Target, 2-C-methyl-D-erythritol 2,4-cyclodiphosphate synthase from Enterococcus faecalis: MIRIGQGFDVHQLVPQRPLIIGGVTLPYEKGLLGHSDADVLTHAIIDAILGAAGLGDIGQLFPETDPQFKNANSVNLLKKVNEKVGRSGFTIGNIDCTILAEEPKMSPYLAEMKKNLAASCHLAVTQVNIKATTMETMGFVGKKEGIGAIAVALLEK

Starting design, a 66-residue minibinder: GDDDDGFLTAKEVNERNSKIFEAANKILDDDDDDDDDDEEKKLMPIVVAVAVSQFMTKYFMMMPHQ

Co-folded model of the target and the binder:
């Protein structure tokens, strides 16, 4: 039995916050605004996996109103999601995702992001693919107001 | 409001994408009894769901917002 899921997330760029993507802190003058570490890529992957499993979304599993998850590290939430879908009888086949950002350049950090994300799900690094693209100066990403991410996950039961 | 440009919010994009993927997964569920001769039939729901959702999401990201 095959299942597919998709995740999409966006966060506003603001000064005086660390920029964390895929569990990696990138050198940059701004970071992403959020209740958690605002790791937009990891959030999109969580939603893709949950969607494929039919288990809702990140907000349903980890509500902002629950003090257990306040300031949570998003890669740790991904580990919990992998355990939850595993208990439902699913295995993750592959994850393909895209970071949508004008700055900073993502390419020097993609390998470490891939390593972090694959390890959290007990996957080989070849099962996780990460791409980055600009929005060609268009829209709020192109104007450097935010960063987005999309992810697709294939699960098997 | 009623006189805005009609652009979707990020939440609305996510809701539409979720419905697209639910429909695709329902088609994938309807039959695991078929064997290899239906391989192309299994690919179509995946291709459509991924293509439509990614097009909608990227289009949202490029549109002007207030």
């Amino acid at each position: 039995m095959i299942r597919i899921g998709q995740g999409f997330d966006v966060h506003q760029l603001v000064p005086q916050r660390p920029l964390i993507i895929g569990g990696v802190t990138l050198p940059y003058e701004k970071g992403l605004l959020g209740h958690s570490d605002a790791d937009v890529l990891t959030h999109a992957i969580i939603d893709a996996i949950l969607g494929a499993a039919g288990l809702g979304d990140i907000g349903q599993l980890f509500p902002e109103t629950d003090p257990q998850f306040k300031n949570a590290n998003s890669v740790n939430l991904l580990k919990k999601v992998n355990e939850k879908v595993g208990r439902s009888g699913f295995t993750i086949g592959n994850i393909d995702c895209t970071i949508l950002a004008e700055e900073p350049k993502m390419s020097p950090y993609l390998a470490e992001m891939k390593k972090n994300l694959a390890a959290s799900c007990h996957l080989a690094v070849t099962q996780v693919n990460i791409k980055a693209t600009t929005m060609e100066t268009m829209g709020f990403v192109g104007k450097k107001e935010g960063i987005g991410a999309i992810a697709v996950a294939l699960l098997e039961k | 409001g009623d006189d805005d440009d009609g652009f979707l919010t990020a939440k609305e994009v996510n809701e539409r994408n979720s419905k697209i993927f639910e429909a695709a997964n329902k088609i994938l569920d309807d039959d695991d009894d078929d064997d290899d001769d239906d391989e192309e039939k299994k690919l179509m729901p995946i291709v459509v769901a991924v293509a439509v959702s990614q097009f909608m999401t990227k289009y949202f990201m490029m549109m002007p917002h207030q």

The site was a largely hydrophobic face of the target's β-sheet, including Ile4, Phe8, Val10, Leu100 and Ile150, with polar Arg3 and Gln6 along the first strand and Met135 and Phe140 nearby. The binder covered it with two helices and a C-terminal loop. All structures and effects described here were predicted, and none came from measurement. Each design was made from and compared with the reference, the best design up to that point.

The first design carried valine in place of Asn14, leucine in place of Asn17 and tyrosine in place of Asp29. Predicted binding was reduced, and the starting design remained the reference. These first-helix residues had made hydrogen bonds to the target's Phe8 backbone and Gln6, and a salt bridge to its Arg3. The mutant could not be placed reliably, so loss of these polar interactions was only a plausible cause.

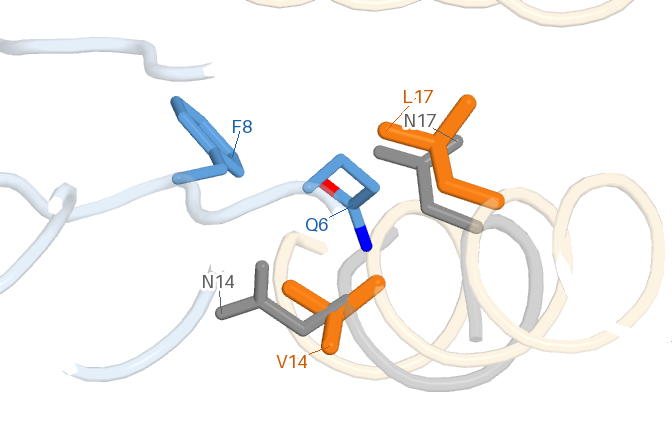
Valine and leucine in place of Asn14 and Asn17 near target Gln6 and Phe8, with old side chains gray, new ones orange and target residues blue. Each close-up shows one of several predicted models, with close polar atoms joined by dashes; the description keeps to bonds found in a majority of the models.

Glycine in place of Asp3, lysine in place of Ala10 and tyrosine in place of Phe60 gave a slight predicted gain and were retained. Where alanine had only grazed target Phe8 and Val10, the longer lysine lay against both and formed a salt bridge with target Asp9, a possible source of the gain. Tyr60, on the binder's second helix, preserved contact with target Phe8 and Phe140, while binder position 3 stayed outside the interface.

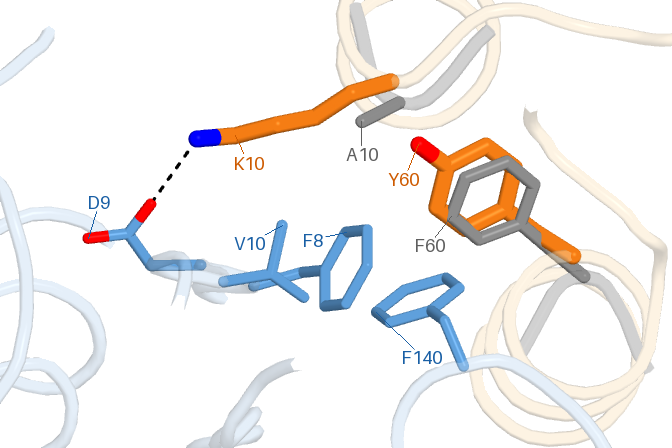
Lysine and tyrosine in place of Ala10 and Phe60, with target Phe8, Asp9, Val10 and Phe140.

With glutamate in place of Asp31, predicted binding was slightly improved, and this design became the reference. Neither acidic loop residue engaged the target consistently, so the contacts offered no explanation.

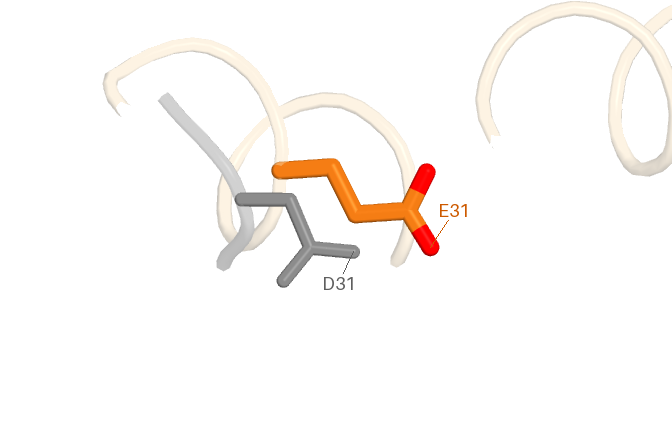
Glutamate in place of Asp31, with no target residue nearby.

A design with serine in place of Asn17, glutamine in place of Phe21 and tyrosine in place of Thr57 was expected to be a weaker binder and was set aside. The short serine lost the hydrogen bond to target Gln6. Phenylalanine had covered target Ile4, Gly5 and Gln6, whereas glutamine reached only Gln6. Tyrosine still met target Phe8 and Ile150, which suggested that the cost lay in poorer coverage of the strand by the first helix.

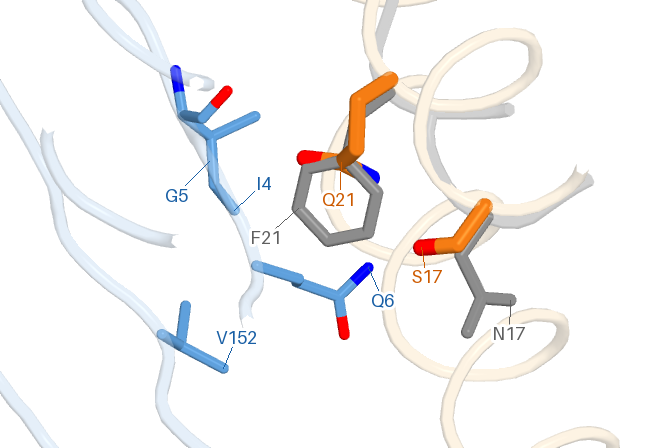
Glutamine and serine in place of Phe21 and Asn17, with target Ile4, Gly5, Gln6 and Val152.

Tryptophan in place of Phe21, valine in place of Asn25 and leucine in place of Tyr60 produced a large predicted loss and were discarded. No dependable model of this complex emerged. Valine could not supply the side-chain hydrogen bonding of asparagine, which had bonded to the target's Ile4 backbone. Tryptophan may also have crowded the strand, and leucine may have fitted less well against target Phe8 and Phe140.

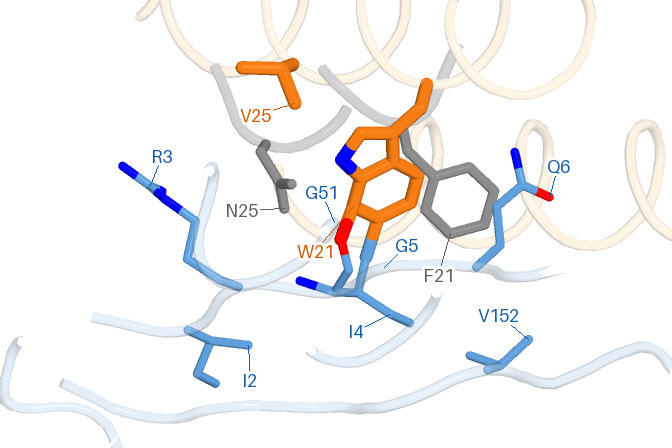
Tryptophan and valine in place of Phe21 and Asn25, along target Ile2 to Gln6.

The next design had lysine in place of Asn14, methionine in place of Phe21 and phenylalanine in place of His65. Predicted binding was improved, and all three were carried forward. Asparagine had by then been only marginally in contact with target Phe8; lysine rested on it, hydrogen-bonded to its backbone and formed a salt bridge with target Asp47. Flexible, nonpolar methionine covered the same stretch as the old ring. In the binder's loop, Phe65 met target Gln12 as well as Phe140. The individual contributions could not be separated.

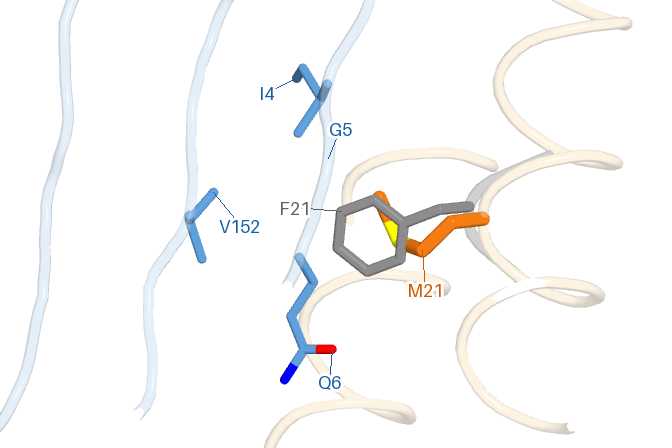
Methionine in place of Phe21, with target Ile4, Gly5, Gln6 and Val152.

Asparagine in place of Lys14, phenylalanine in place of Tyr60 and histidine in place of Phe65 greatly reduced predicted binding, and the reference stood. These reversions left the binder's placement uncertain. Removing the charge that had paired with target Asp47, while altering two rings beside target Phe140, may have loosened both anchors. The starting design had accommodated the same residues, so their effect appeared to depend on the surrounding sequence.

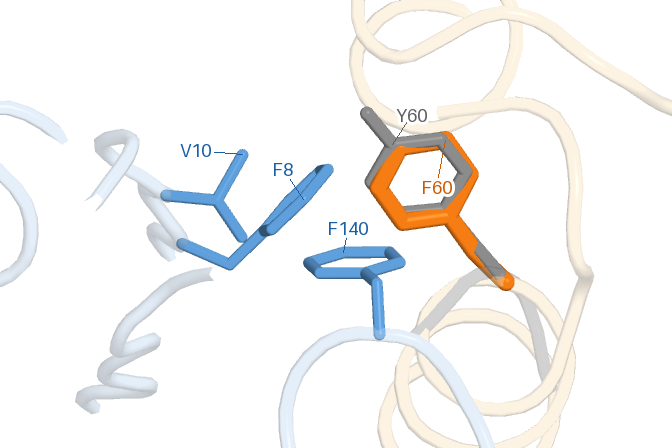
Phenylalanine in place of Tyr60, with target Phe8, Val10 and Phe140.

Glutamate in place of Arg16, asparagine in place of Asp30 and glutamine in place of Met63 brought a slight predicted gain and entered the reference. The first two positions had no persistent target contact, and the third bonded to target Phe140 backbone to backbone with either side chain. The benefit may have been indirect, as binder Val50 and Lys58 gained contact with target Val152 and Leu100, respectively.

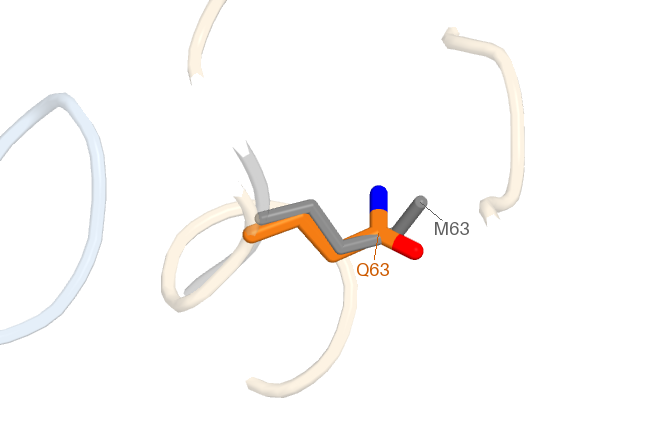
Glutamine in place of Met63, shown without target residues.

With tyrosine in place of Phe7 and threonine in place of Ser53, the design was expected to be a slightly stronger binder and was adopted. Binder position 7 remained clear of the interface, and threonine sat against target Gln6 as serine had. Binder Gln54 gained contact with target Ile150, perhaps reflecting a small adjustment of the second helix.

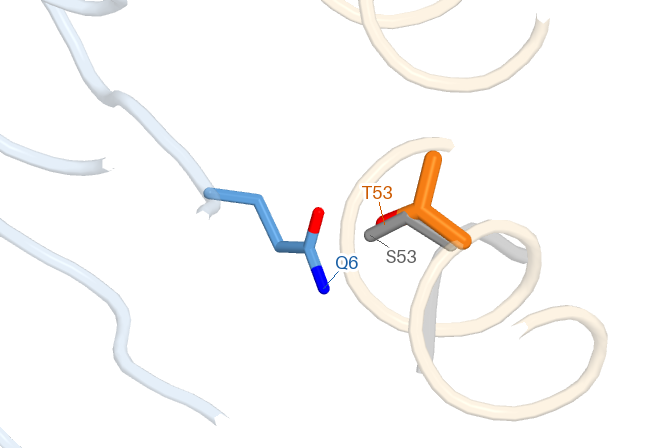
Threonine in place of Ser53, beside target Gln6.

Alanine in place of Asn17, leucine in place of Ile46 and histidine in place of Phe65 reduced predicted binding and were not kept. Leucine maintained contact with target Ile4, but alanine gave up the hydrogen bond to target Gln6. Histidine lost target Gln12 and only brushed Phe140. Either deficit could have mattered, and both echoed earlier designs with predicted losses.

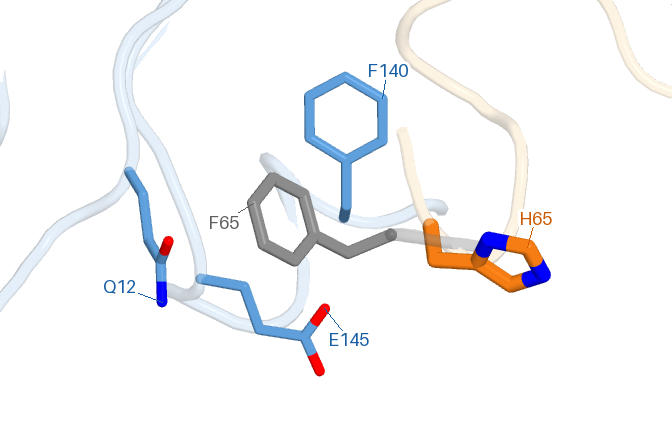
Histidine in place of Phe65, with target Gln12, Phe140 and Glu145.

The second helix then received proline in place of Thr53, valine in place of Thr57 and tyrosine in place of Met62. The predicted loss was large, and the design was dropped. Local contacts did not account for it: all three positions kept their partners, and tyrosine added target Met138. Proline, lacking an amide hydrogen, may have distorted the helix, consistent with binder Ile46 leaving target Ile4 and binder Lys58 leaving target Leu100.

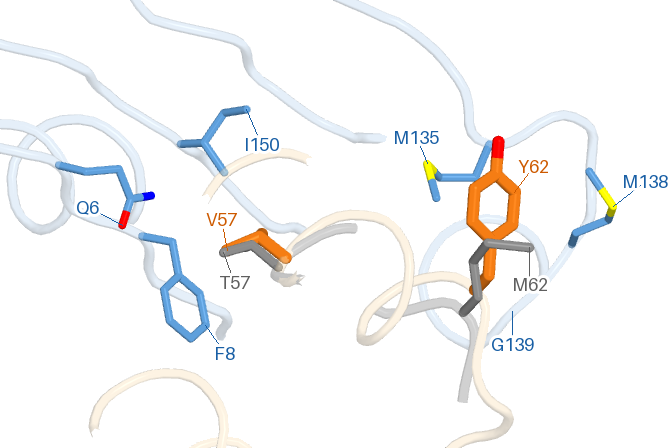
Valine and tyrosine in place of Thr57 and Met62, with target Phe8, Met135, Met138 and Ile150.

Tyrosine in place of Asn25 and valine in place of Pro64 left predicted binding essentially unchanged, so the reference was kept. Tyrosine preserved the contact with target Arg3 and the hydrogen bond to the target's Ile4 backbone, while valine reached target Gly139 and Lys143. Any benefit may have been offset as binder Met21 withdrew from target Ile4 and Gly5, and binder Asp29 lost its salt bridge.

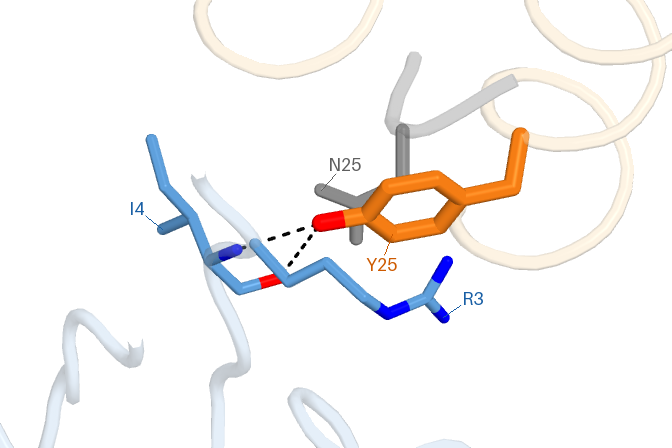
Tyrosine in place of Asn25, beside target Arg3 and Ile4.

Glycine in place of Asp38, alanine in place of Pro45 and alanine in place of Val52 improved predicted binding, giving a new reference. None of these second-helix positions made lasting contact with the target before or after, but binder Asn25 and Leu28 now settled against target Ile4. Exchanging a helical proline for helix-favoring alanine may have helped the binder seat itself, although that mutation was not tested alone.

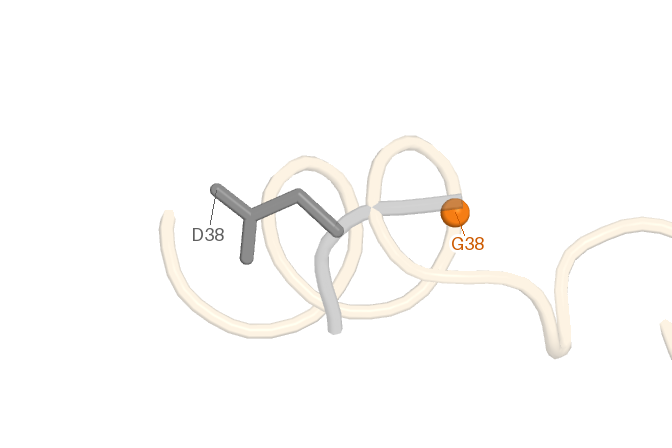
Glycine in place of Asp38, with the old binder superimposed on the new pose and no target residue nearby.

A design with glutamate in place of Asp29, isoleucine in place of Val50 and isoleucine in place of Lys58 showed no appreciable predicted gain or loss and was not adopted. Glutamate conserved the salt bridge to target Arg3 and extended to target Met1. Binder position 50 lost target Val152, however, and position 58 kept target Ile150 but lost Leu100. These small changes may have balanced out.

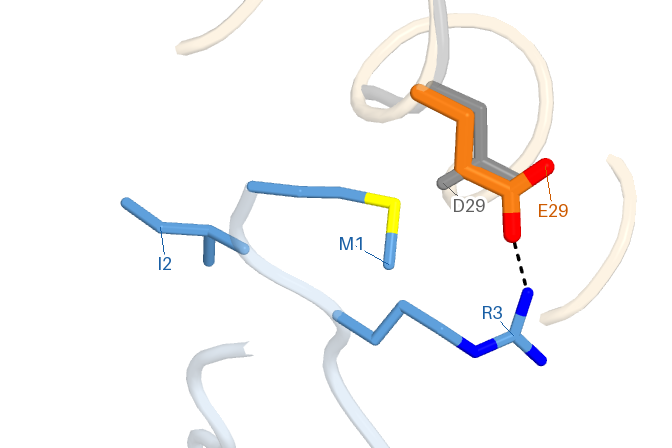
Glutamate in place of Asp29, with target Met1, Ile2 and Arg3.

With aspartate in place of Asn25 and isoleucine in place of Phe65, the design was expected to be a weaker binder, and the reference was retained. Isoleucine kept target Gln12 and Phe140 and added Glu145. Aspartate, whose charged side chain cannot donate a hydrogen bond, lost the bond to the target's Ile4 backbone and seemed the likelier cause. Nearby, binder Asn17 lost its bond to target Gln6, and binder Met21 lifted off target Ile4 and Gly5.

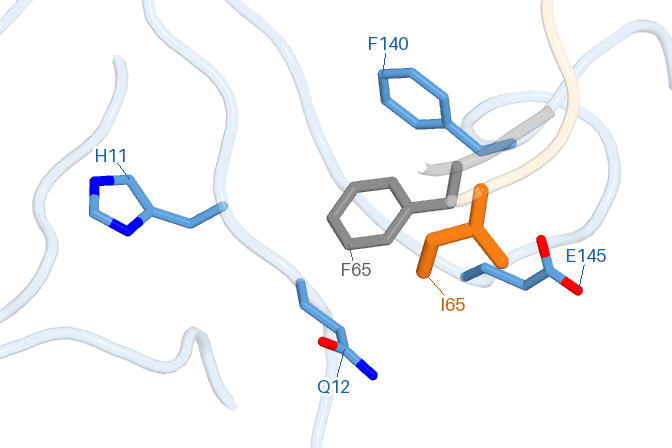
Isoleucine in place of Phe65, with target His11, Gln12, Phe140 and Glu145.

The best design overall was the one that introduced Gly38, Ala45 and Ala52 on top of the previously retained mutations. Its interface was modelled with confidence, and it was expected to be a much stronger binder than the starting design.

Final sequence: GDGDDGYLTKKEVKEENSKIMEAANKILDNEDDDDDDGEEKKLMAIVVAVAATQFMTKYYMMQPFQ

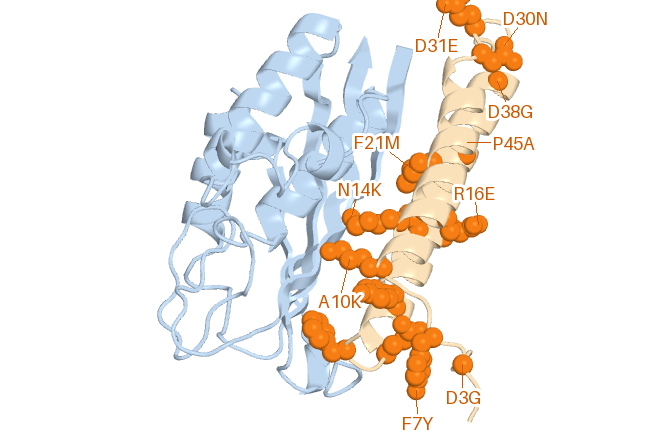
The final complex, with the target pale blue, the binder pale orange and side chains that differ from the start as orange spheres.

Taken together, the predictions favored a first helix that matched the chemistry along the target's first strand. This meant lysines at binder positions 10 and 14 for target Asp9 and Asp47, an acid at 29 for target Arg3, asparagine at 17 for target Gln6, and a hydrogen-bond donor at 25 for the target's Ile4 backbone, with nonpolar methionine at 21. Around target Phe8 and Phe140, they favored binder Thr57, Tyr60, Met61 and Phe65, supported by backbone hydrogen bonds from binder positions 61 and 63. They disfavored designs with proline in the second helix, a small or nonpolar residue at 17, glutamine or tryptophan at 21, valine or aspartate at 25, or a return to histidine at 65. Because nearly all mutations were made in groups, these preferences for individual positions remained inferences.